# Designing a minibinder against Clostridium Gp12

Our target was the Gp12 protein from Clostridium.

Target sequence: MKLILNGKEYKVDKITRKKNTIFNEAYEKIKVKAETNAEFNDDDLDLMVAIIVKLYDEQFTEDEVNEDMEVADIIFNFMQVQIEIQSKLNRNIEKAQKAFQKGK

Starting minibinder: NSSSSSKDLNRLFQLSKGITQVVFTSEGPTDEVIEEMLEVVREFLPAEDFDVEEVKRILREIYDAIEDDDPEDALNLMQKIVELFFSSQ

In silico complex, binder last:
């Protein structure tokens, strides 16, 4: 997954089990807000920013995100992470299934 | 025009959640899967006078973007659906 912050591109190739767990816990809390049509508040944004920084291995700080990234982009990047995590999981399962079906 | 509100982002979040659940529980973009994706749209964007065939074409593109590991394109296409509902009002 990748993110652009202040004209720089940051990448993370591995989503460890720990990263997946912390993201899913945050995602479930944010999902409840979206389902009620409530506006995201400062606590929700703080959570999204904290998780984004942790997933990117602190290659940038929360202060940098809060100073340089628009609110809509924070939320958009958080949604991209969910899709990317699930897509990588499904792709790895498909590769293993195809390799097994080929046989030898 | 591209003025997003906090409500539009919440609707996009709901759409994203529902669409990805359908994609990750299916084996391809069959007509039945596209109809399931359309039902997600109807649940979160309850306008009744939208162009169903255009929305289905976009839903097919969303499915393909997710399979191609392009979540940014998938979300931009979902936002296009959200915009269709609000621009038709």
């Amino acid at each position: 997954m990748k993110l652009i912050l202040n004209g720089k591109e940051y990448k993370v190739d591995k989503i460890t089990r720990k990263k997946n767990t912390i993201f899913n816990e945050a995602y479930e809390k944010i999902k409840v807000k979206a389902e009620t049509n409530a506006e995201f508040n400062d606590d929700d944004l703080d959570l999204m920013v904290a998780i984004i920084v942790k997933l990117y291995d602190e290659q940038f700080t929360e202060d940098e995100v809060n100073e340089d990234m628009e609110v809509a982009d924070i939320i958009f990047n958080f949604m991209q992470v969910q899709i990317e995590i699930q897509s990588k999981l499904n792709r790895n399962i498909e590769k293993a299934q195809k390799a097994f079906q080929k046989g030898k | 025009n591209s003025s997003s509100s906090s409500k539009d982002l919440n609707r996009l979040f709901q759409l994203s959640k529902g669409i990805t659940q359908v994609v990750f529980t299916s084996e391809g973009p069959t007509d039945e899967v596209i109809e399931e994706m359309l039902e997600v749209v109807r649940e979160f964007l309850p306008a009744e006078d939208f162009d169903v065939e255009e929305v289905k074409r976009i839903l097919r593109e969303i499915y393909d973007a997710i399979e191609d590991d392009d979540p940014e394109d998938a979300l931009n296409l979902m936002q296009k659906i959200v915009e269709l509902f609000f621009s038709s009002q």

Every structure here was modeled, and every effect on binding is a prediction from those models rather than a measurement.

## 1. P71M

We begin with P71M, which ranked worse than the starting design, our first template. In binder helix 4, Pro71 had rested against the target's Gln80, Ile83 and Glu84. With methionine, the binder could not be placed reliably, so the cause remained unclear.

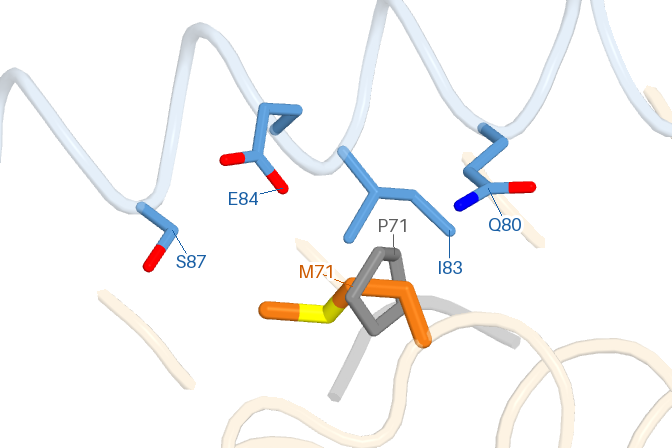
P71M near target Gln80, Ile83 and Glu84, with the old side chain gray, the new one orange and target residues blue. Here and below, any dashes link polar atoms that lie close in one sampled model; a bond that most other predictions lack is treated as absent in the text.

## 2. F13W + F24Y + I66H + D69E

F13W + F24Y + I66H + D69E was far inferior by the score. In binder helix 1, Phe13 had filled a largely hydrophobic target pocket including Tyr27, Ile30, Phe40, Phe78 and Met79, while Phe24 met target Gln86, Ser87 and Asn90. The other positions had made little or no contact. Tryptophan may have been too bulky, but the variant's placement was uncertain and no change was isolated.

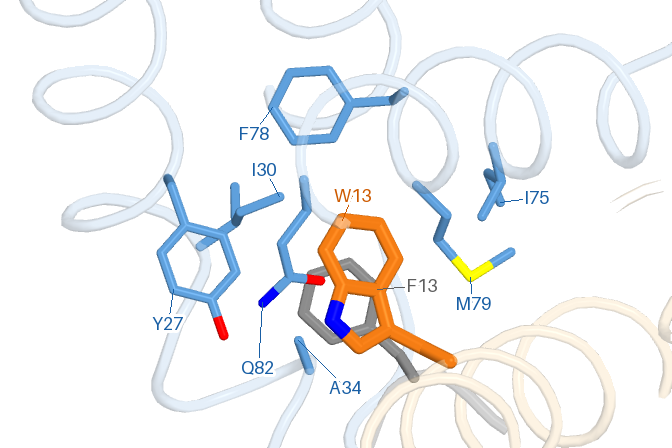
F13W among target Tyr27, Ile30, Phe78 and Met79.

## 3. K17D + F85Y

K17D + F85Y was predicted to boost binding greatly and became the template. In binder helix 1, Lys17 had held its positive charge near the target's Lys31. Aspartate formed a salt bridge with that lysine and a hydrogen bond to target Tyr27. Trading repulsion for attraction is a plausible explanation, although binder position 85, without lasting target contact before or after, may also have contributed.

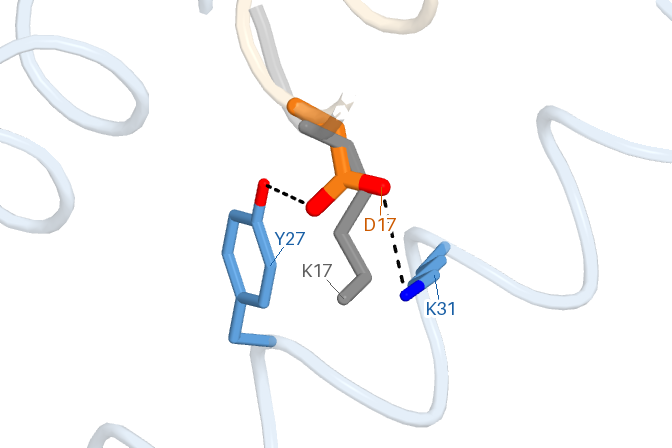
K17D beside target Tyr27 and Lys31.

## 4. D69T

With D69T, predicted binding was essentially unchanged, and the template stayed. The binder's loop residue Asp69 had only grazed target Ser87 and Arg91. Threonine hydrogen-bonded to both and touched target Glu84 and Lys88. Notice that extra contacts alone brought no clear benefit.

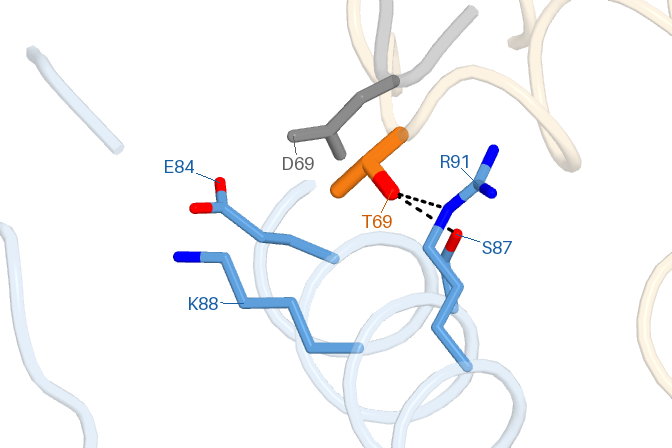
D69T with target Glu84, Ser87, Lys88 and Arg91.

## 5. L75P

L75P sharply reduced predicted binding. From binder helix 4, Leu75 had lain across the target's Phe76, Met79, Gln80 and Ile83; proline reached only Gln80. The lost hydrophobic coverage probably mattered, and proline, lacking a backbone amide hydrogen, may also have disturbed the helix.

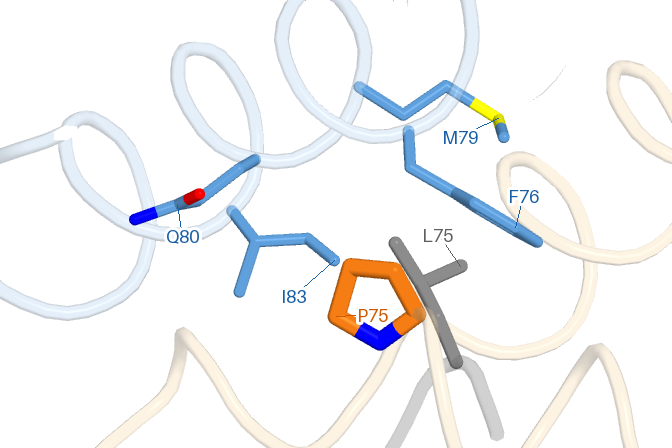
L75P facing target Phe76, Met79, Gln80 and Ile83.

## 6. N10W + L12R + P71R + E72H

Next came N10W + L12R + P71R + E72H, which ranked far worse. Binder Asn10 had hydrogen-bonded to the target backbone at Ala34 and Ala38, and binder Leu12 had covered target Phe76 and Met79. Removing that amide or putting charge against a nonpolar patch could have been costly, but no dependable arrangement emerged to support either idea.

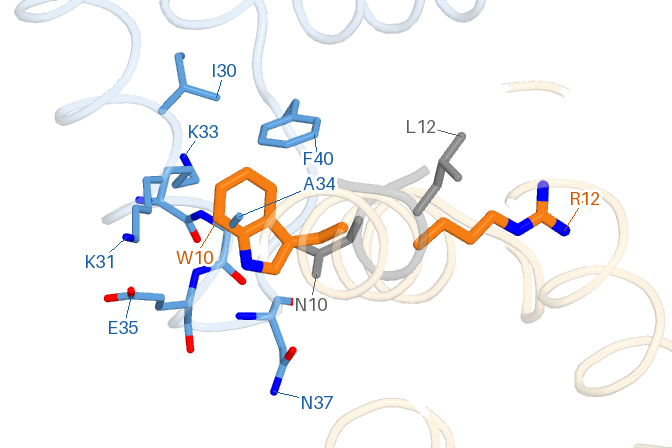
N10W + L12R laid onto the earlier design's pose, near target Ala34, Asn37 and Phe40.

## 7. D17Y + L75I

D17Y + L75I was predicted to diminish binding substantially. Binder Tyr17 touched target Met79 but gave up aspartate's salt bridge and hydrogen bond. Meanwhile, binder positions 12 and 75 both lost contact with that methionine. Either the missing polar pairing or the altered hydrophobic fit could have been responsible.

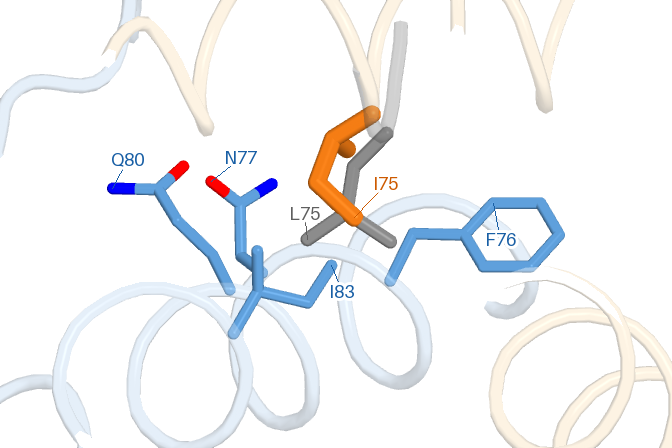
L75I near target Phe76, Gln80 and Ile83, with the old binder laid onto the new pose.

## 8. Q14L + E48P + I66V + D69V

Q14L + E48P + I66V + D69V ranked about level with the template and was not kept. Binder Leu14 exchanged glutamine's hydrogen bonds to target Ala34 and Asn37 for simple contact with Ala34 and Glu35. Binder Val66 made a backbone hydrogen bond to target Ser87, and binder Val69 settled nearby. Gains and losses may have canceled.

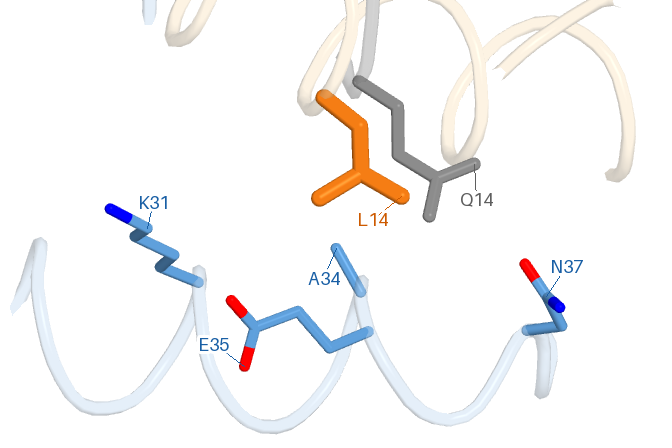
Q14L alongside target Ala34, Glu35 and Asn37.

## 9. F24V

F24V improved predicted binding, giving us a new template. Valine kept the contacts with target Gln86 and Asn90 while dropping Ser87. Perhaps a compact side chain fitted this polar surface more comfortably than an aromatic ring, though the contacts alone did not explain the gain.

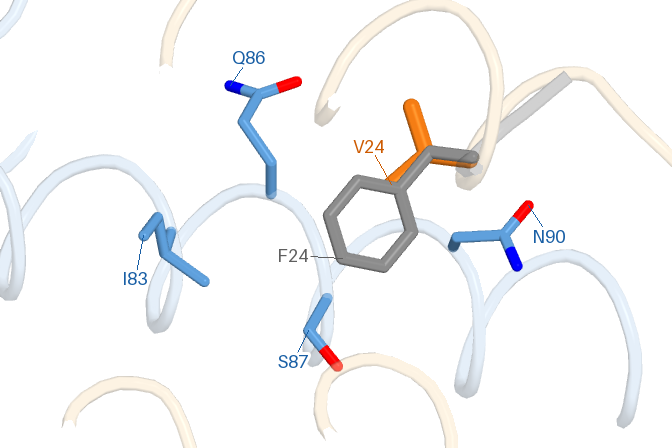
F24V opposite target Gln86, Ser87 and Asn90.

## 10. K7Y + L12F + F13Y + N76M

The variant K7Y + L12F + F13Y + N76M was inferior by the score. Binder Tyr13 gained a hydrogen bond to the backbone of target Tyr27 but lost target Ala34. Binder Phe12 kept leucine's partners, and positions 7 and 76 made no lasting contact. Burying a hydroxyl or adding bulk may have outweighed the new bond.

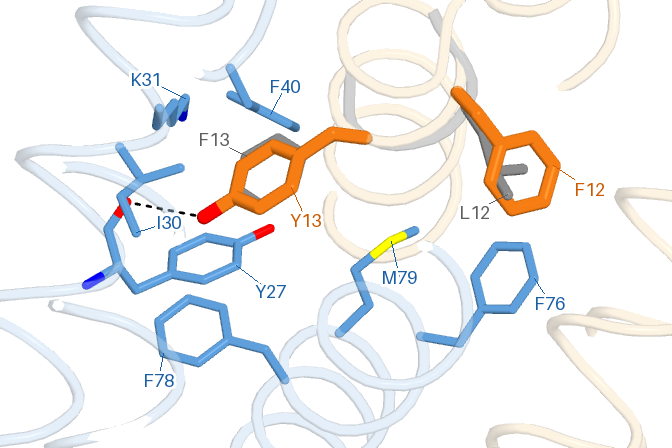
F13Y + L12F amid target Tyr27, Phe40, Phe76 and Met79.

## 11. S16T + D17I + L75A + N76H

Predicted binding was greatly reduced by S16T + D17I + L75A + N76H. Binder Ile17 could not pair with target Lys31, and the small binder Ala75 reached only target Phe76. The binder shifted, and contacts from its Thr16 and His76 apparently did not compensate.

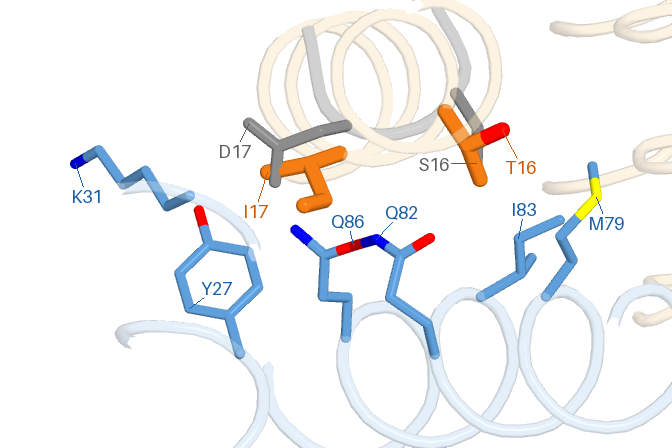
D17I + S16T near target Tyr27, Lys31 and Ile83.

## 12. V24Q

V24Q ranked worse. Where valine had sat against target Gln86 and Asn90, glutamine merely brushed them. A polar surface, then, did not automatically favor a polar partner; the longer, more flexible side chain may have been harder to hold in place.

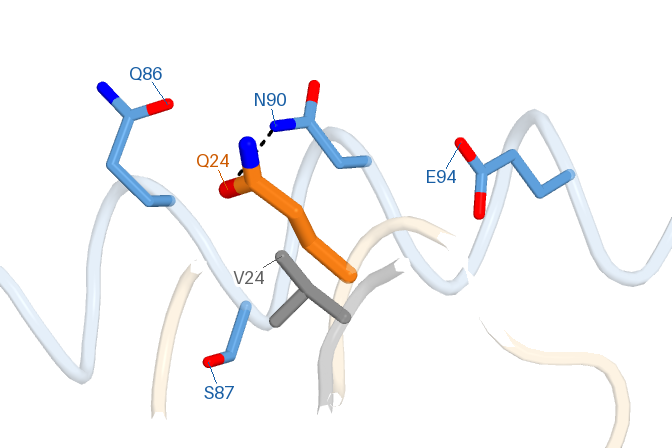
V24Q beside target Gln86 and Asn90.

## 13. F13P + D17E

F13P + D17E was predicted to diminish binding markedly. Binder Pro13 lost target Ala34 and Phe78 and probably strained helix 1. Binder Glu17 retained the salt bridge to target Lys31 but approached the negatively charged target Glu28. Both changes had plausible costs, which this variant could not separate.

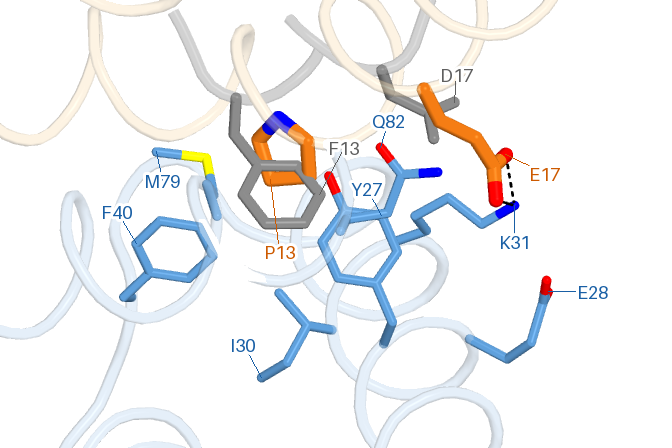
F13P + D17E with target Tyr27, Glu28, Lys31 and Phe40.

## 14. F86E

F86E left predicted binding about the same and was not carried forward. Neither side chain at this helix 4 position engaged the target consistently, which probably explains the indifference.

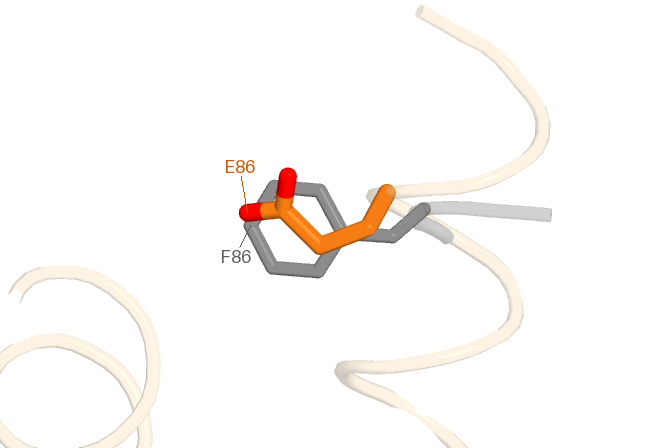
F86E, with no target residue close enough to draw.

## 15. L9H + N10F

By the score, L9H + N10F was inferior to the template. Binder His9 added contact with target Ile75, and binder Phe10 spread over the target loop from Ala38 to Phe40. However, asparagine's hydrogen bonds to the target backbone vanished, and binder Phe13 lost part of its pocket. The new side chains may have displaced more useful interactions.

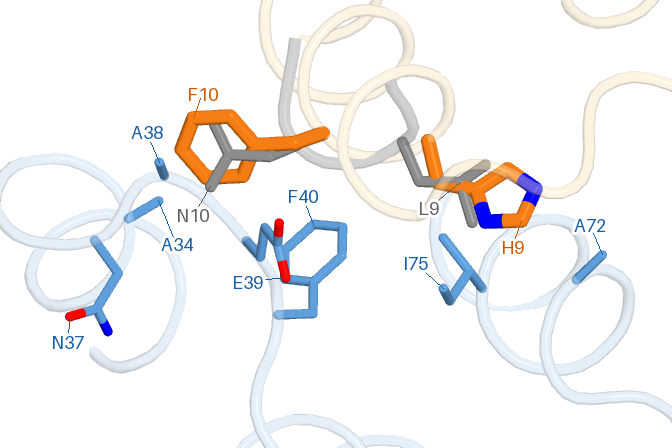
N10F + L9H near target Ala34, Ala38, Phe40 and Ile75.

## 16. D8E + V55I + I62V + E67A

D8E + V55I + I62V + E67A was superior by the score and became the template. Binder positions 8, 55 and 62 had no lasting target contact before or after, while position 67 lost a backbone hydrogen bond to target Arg91. The contacts did not explain this result; an effect on the binder's own helix 3 is one possibility.

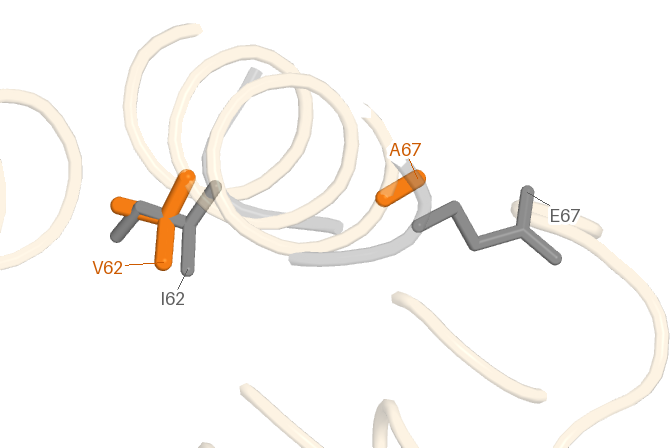
E67A + I62V, with no target residue near enough to appear.

## 17. L9Y + T20S

With L9Y + T20S, predicted binding was reduced. Binder Tyr9 added target Ile75 to its partners, and binder Ser20 still met target Gln86. Elsewhere, binder Gln14 lost its hydrogen bond to target Asn37, and binder Ile66 left target Ile83, suggesting a less comfortable overall fit.

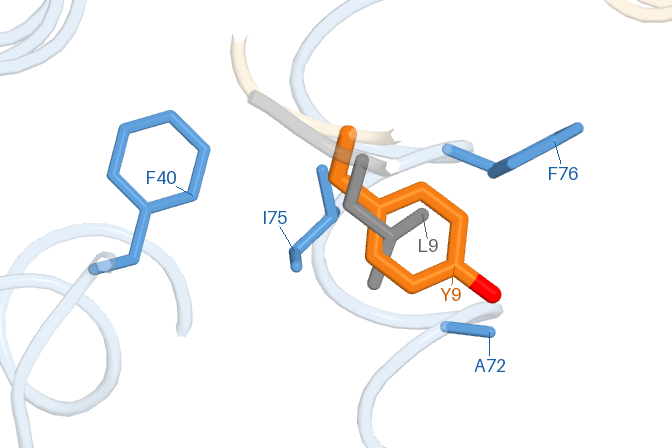
L9Y against target Ala72, Ile75 and Phe76.

## 18. Q79M

Q79M ranked about the same, so the template stayed. Binder Gln79, in helix 4, had touched target Phe76, whereas methionine found no regular partner. That contact apparently contributed little.

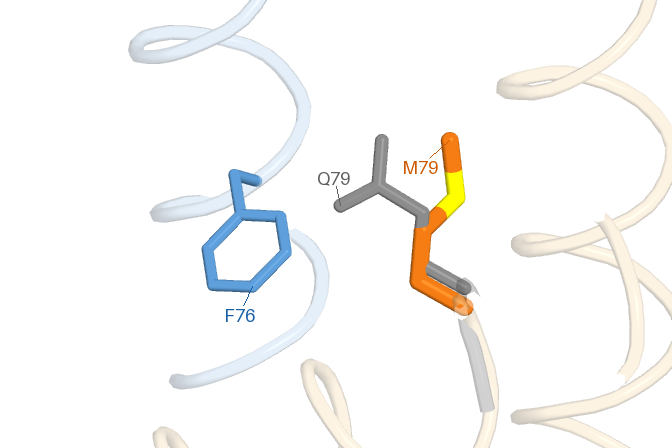
Q79M near target Phe76.

## What this target wants from a binder

The best design was variant 16, which ranked far better than the start and carried D8E + K17D + F24V + V55I + I62V + E67A + F85Y.

Final sequence: NSSSSSKELNRLFQLSDGITQVVVTSEGPTDEVIEEMLEVVREFLPAEDFDVEEIKRILREVYDAIADDDPEDALNLMQKIVELYFSSQ

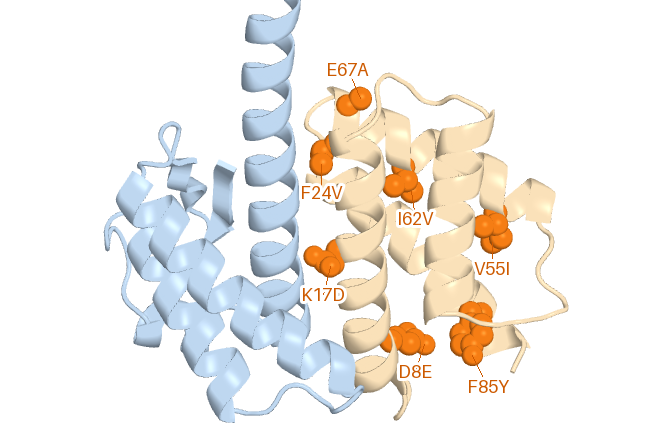
The final complex, with the target pale blue, the binder pale orange and side chains that differ from the start as orange spheres.

So what should we take away? The predictions favored a hydrophobic center built from binder helices 1 and 4. Binder Phe13 filled the pocket around target Tyr27, Phe40 and Phe78, while binder Leu9, Leu12 and Leu75 covered the surface around target Phe76 and Met79. Binder Pro71 extended that coverage over target Gln80 and Ile83.

Around this center, they favored specific polar partners: binder Asp17 facing target Lys31 and Tyr27, and binder Asn10 bonding to the target backbone. These preferences, like those at binder positions 9, 12 and 13, were inferred from combined changes. Single changes showed more directly that binder position 24 preferred compact valine to phenylalanine or glutamine.

The predictions argued against proline at binder positions 13 and 75, positive charge opposite target Lys31, and combinations that put bulkier side chains at binder positions 9, 10, 12 or 13. Binder positions 69, 79 and 86 tolerated the changes tried. Throughout, simply adding contacts was no assurance of stronger predicted binding.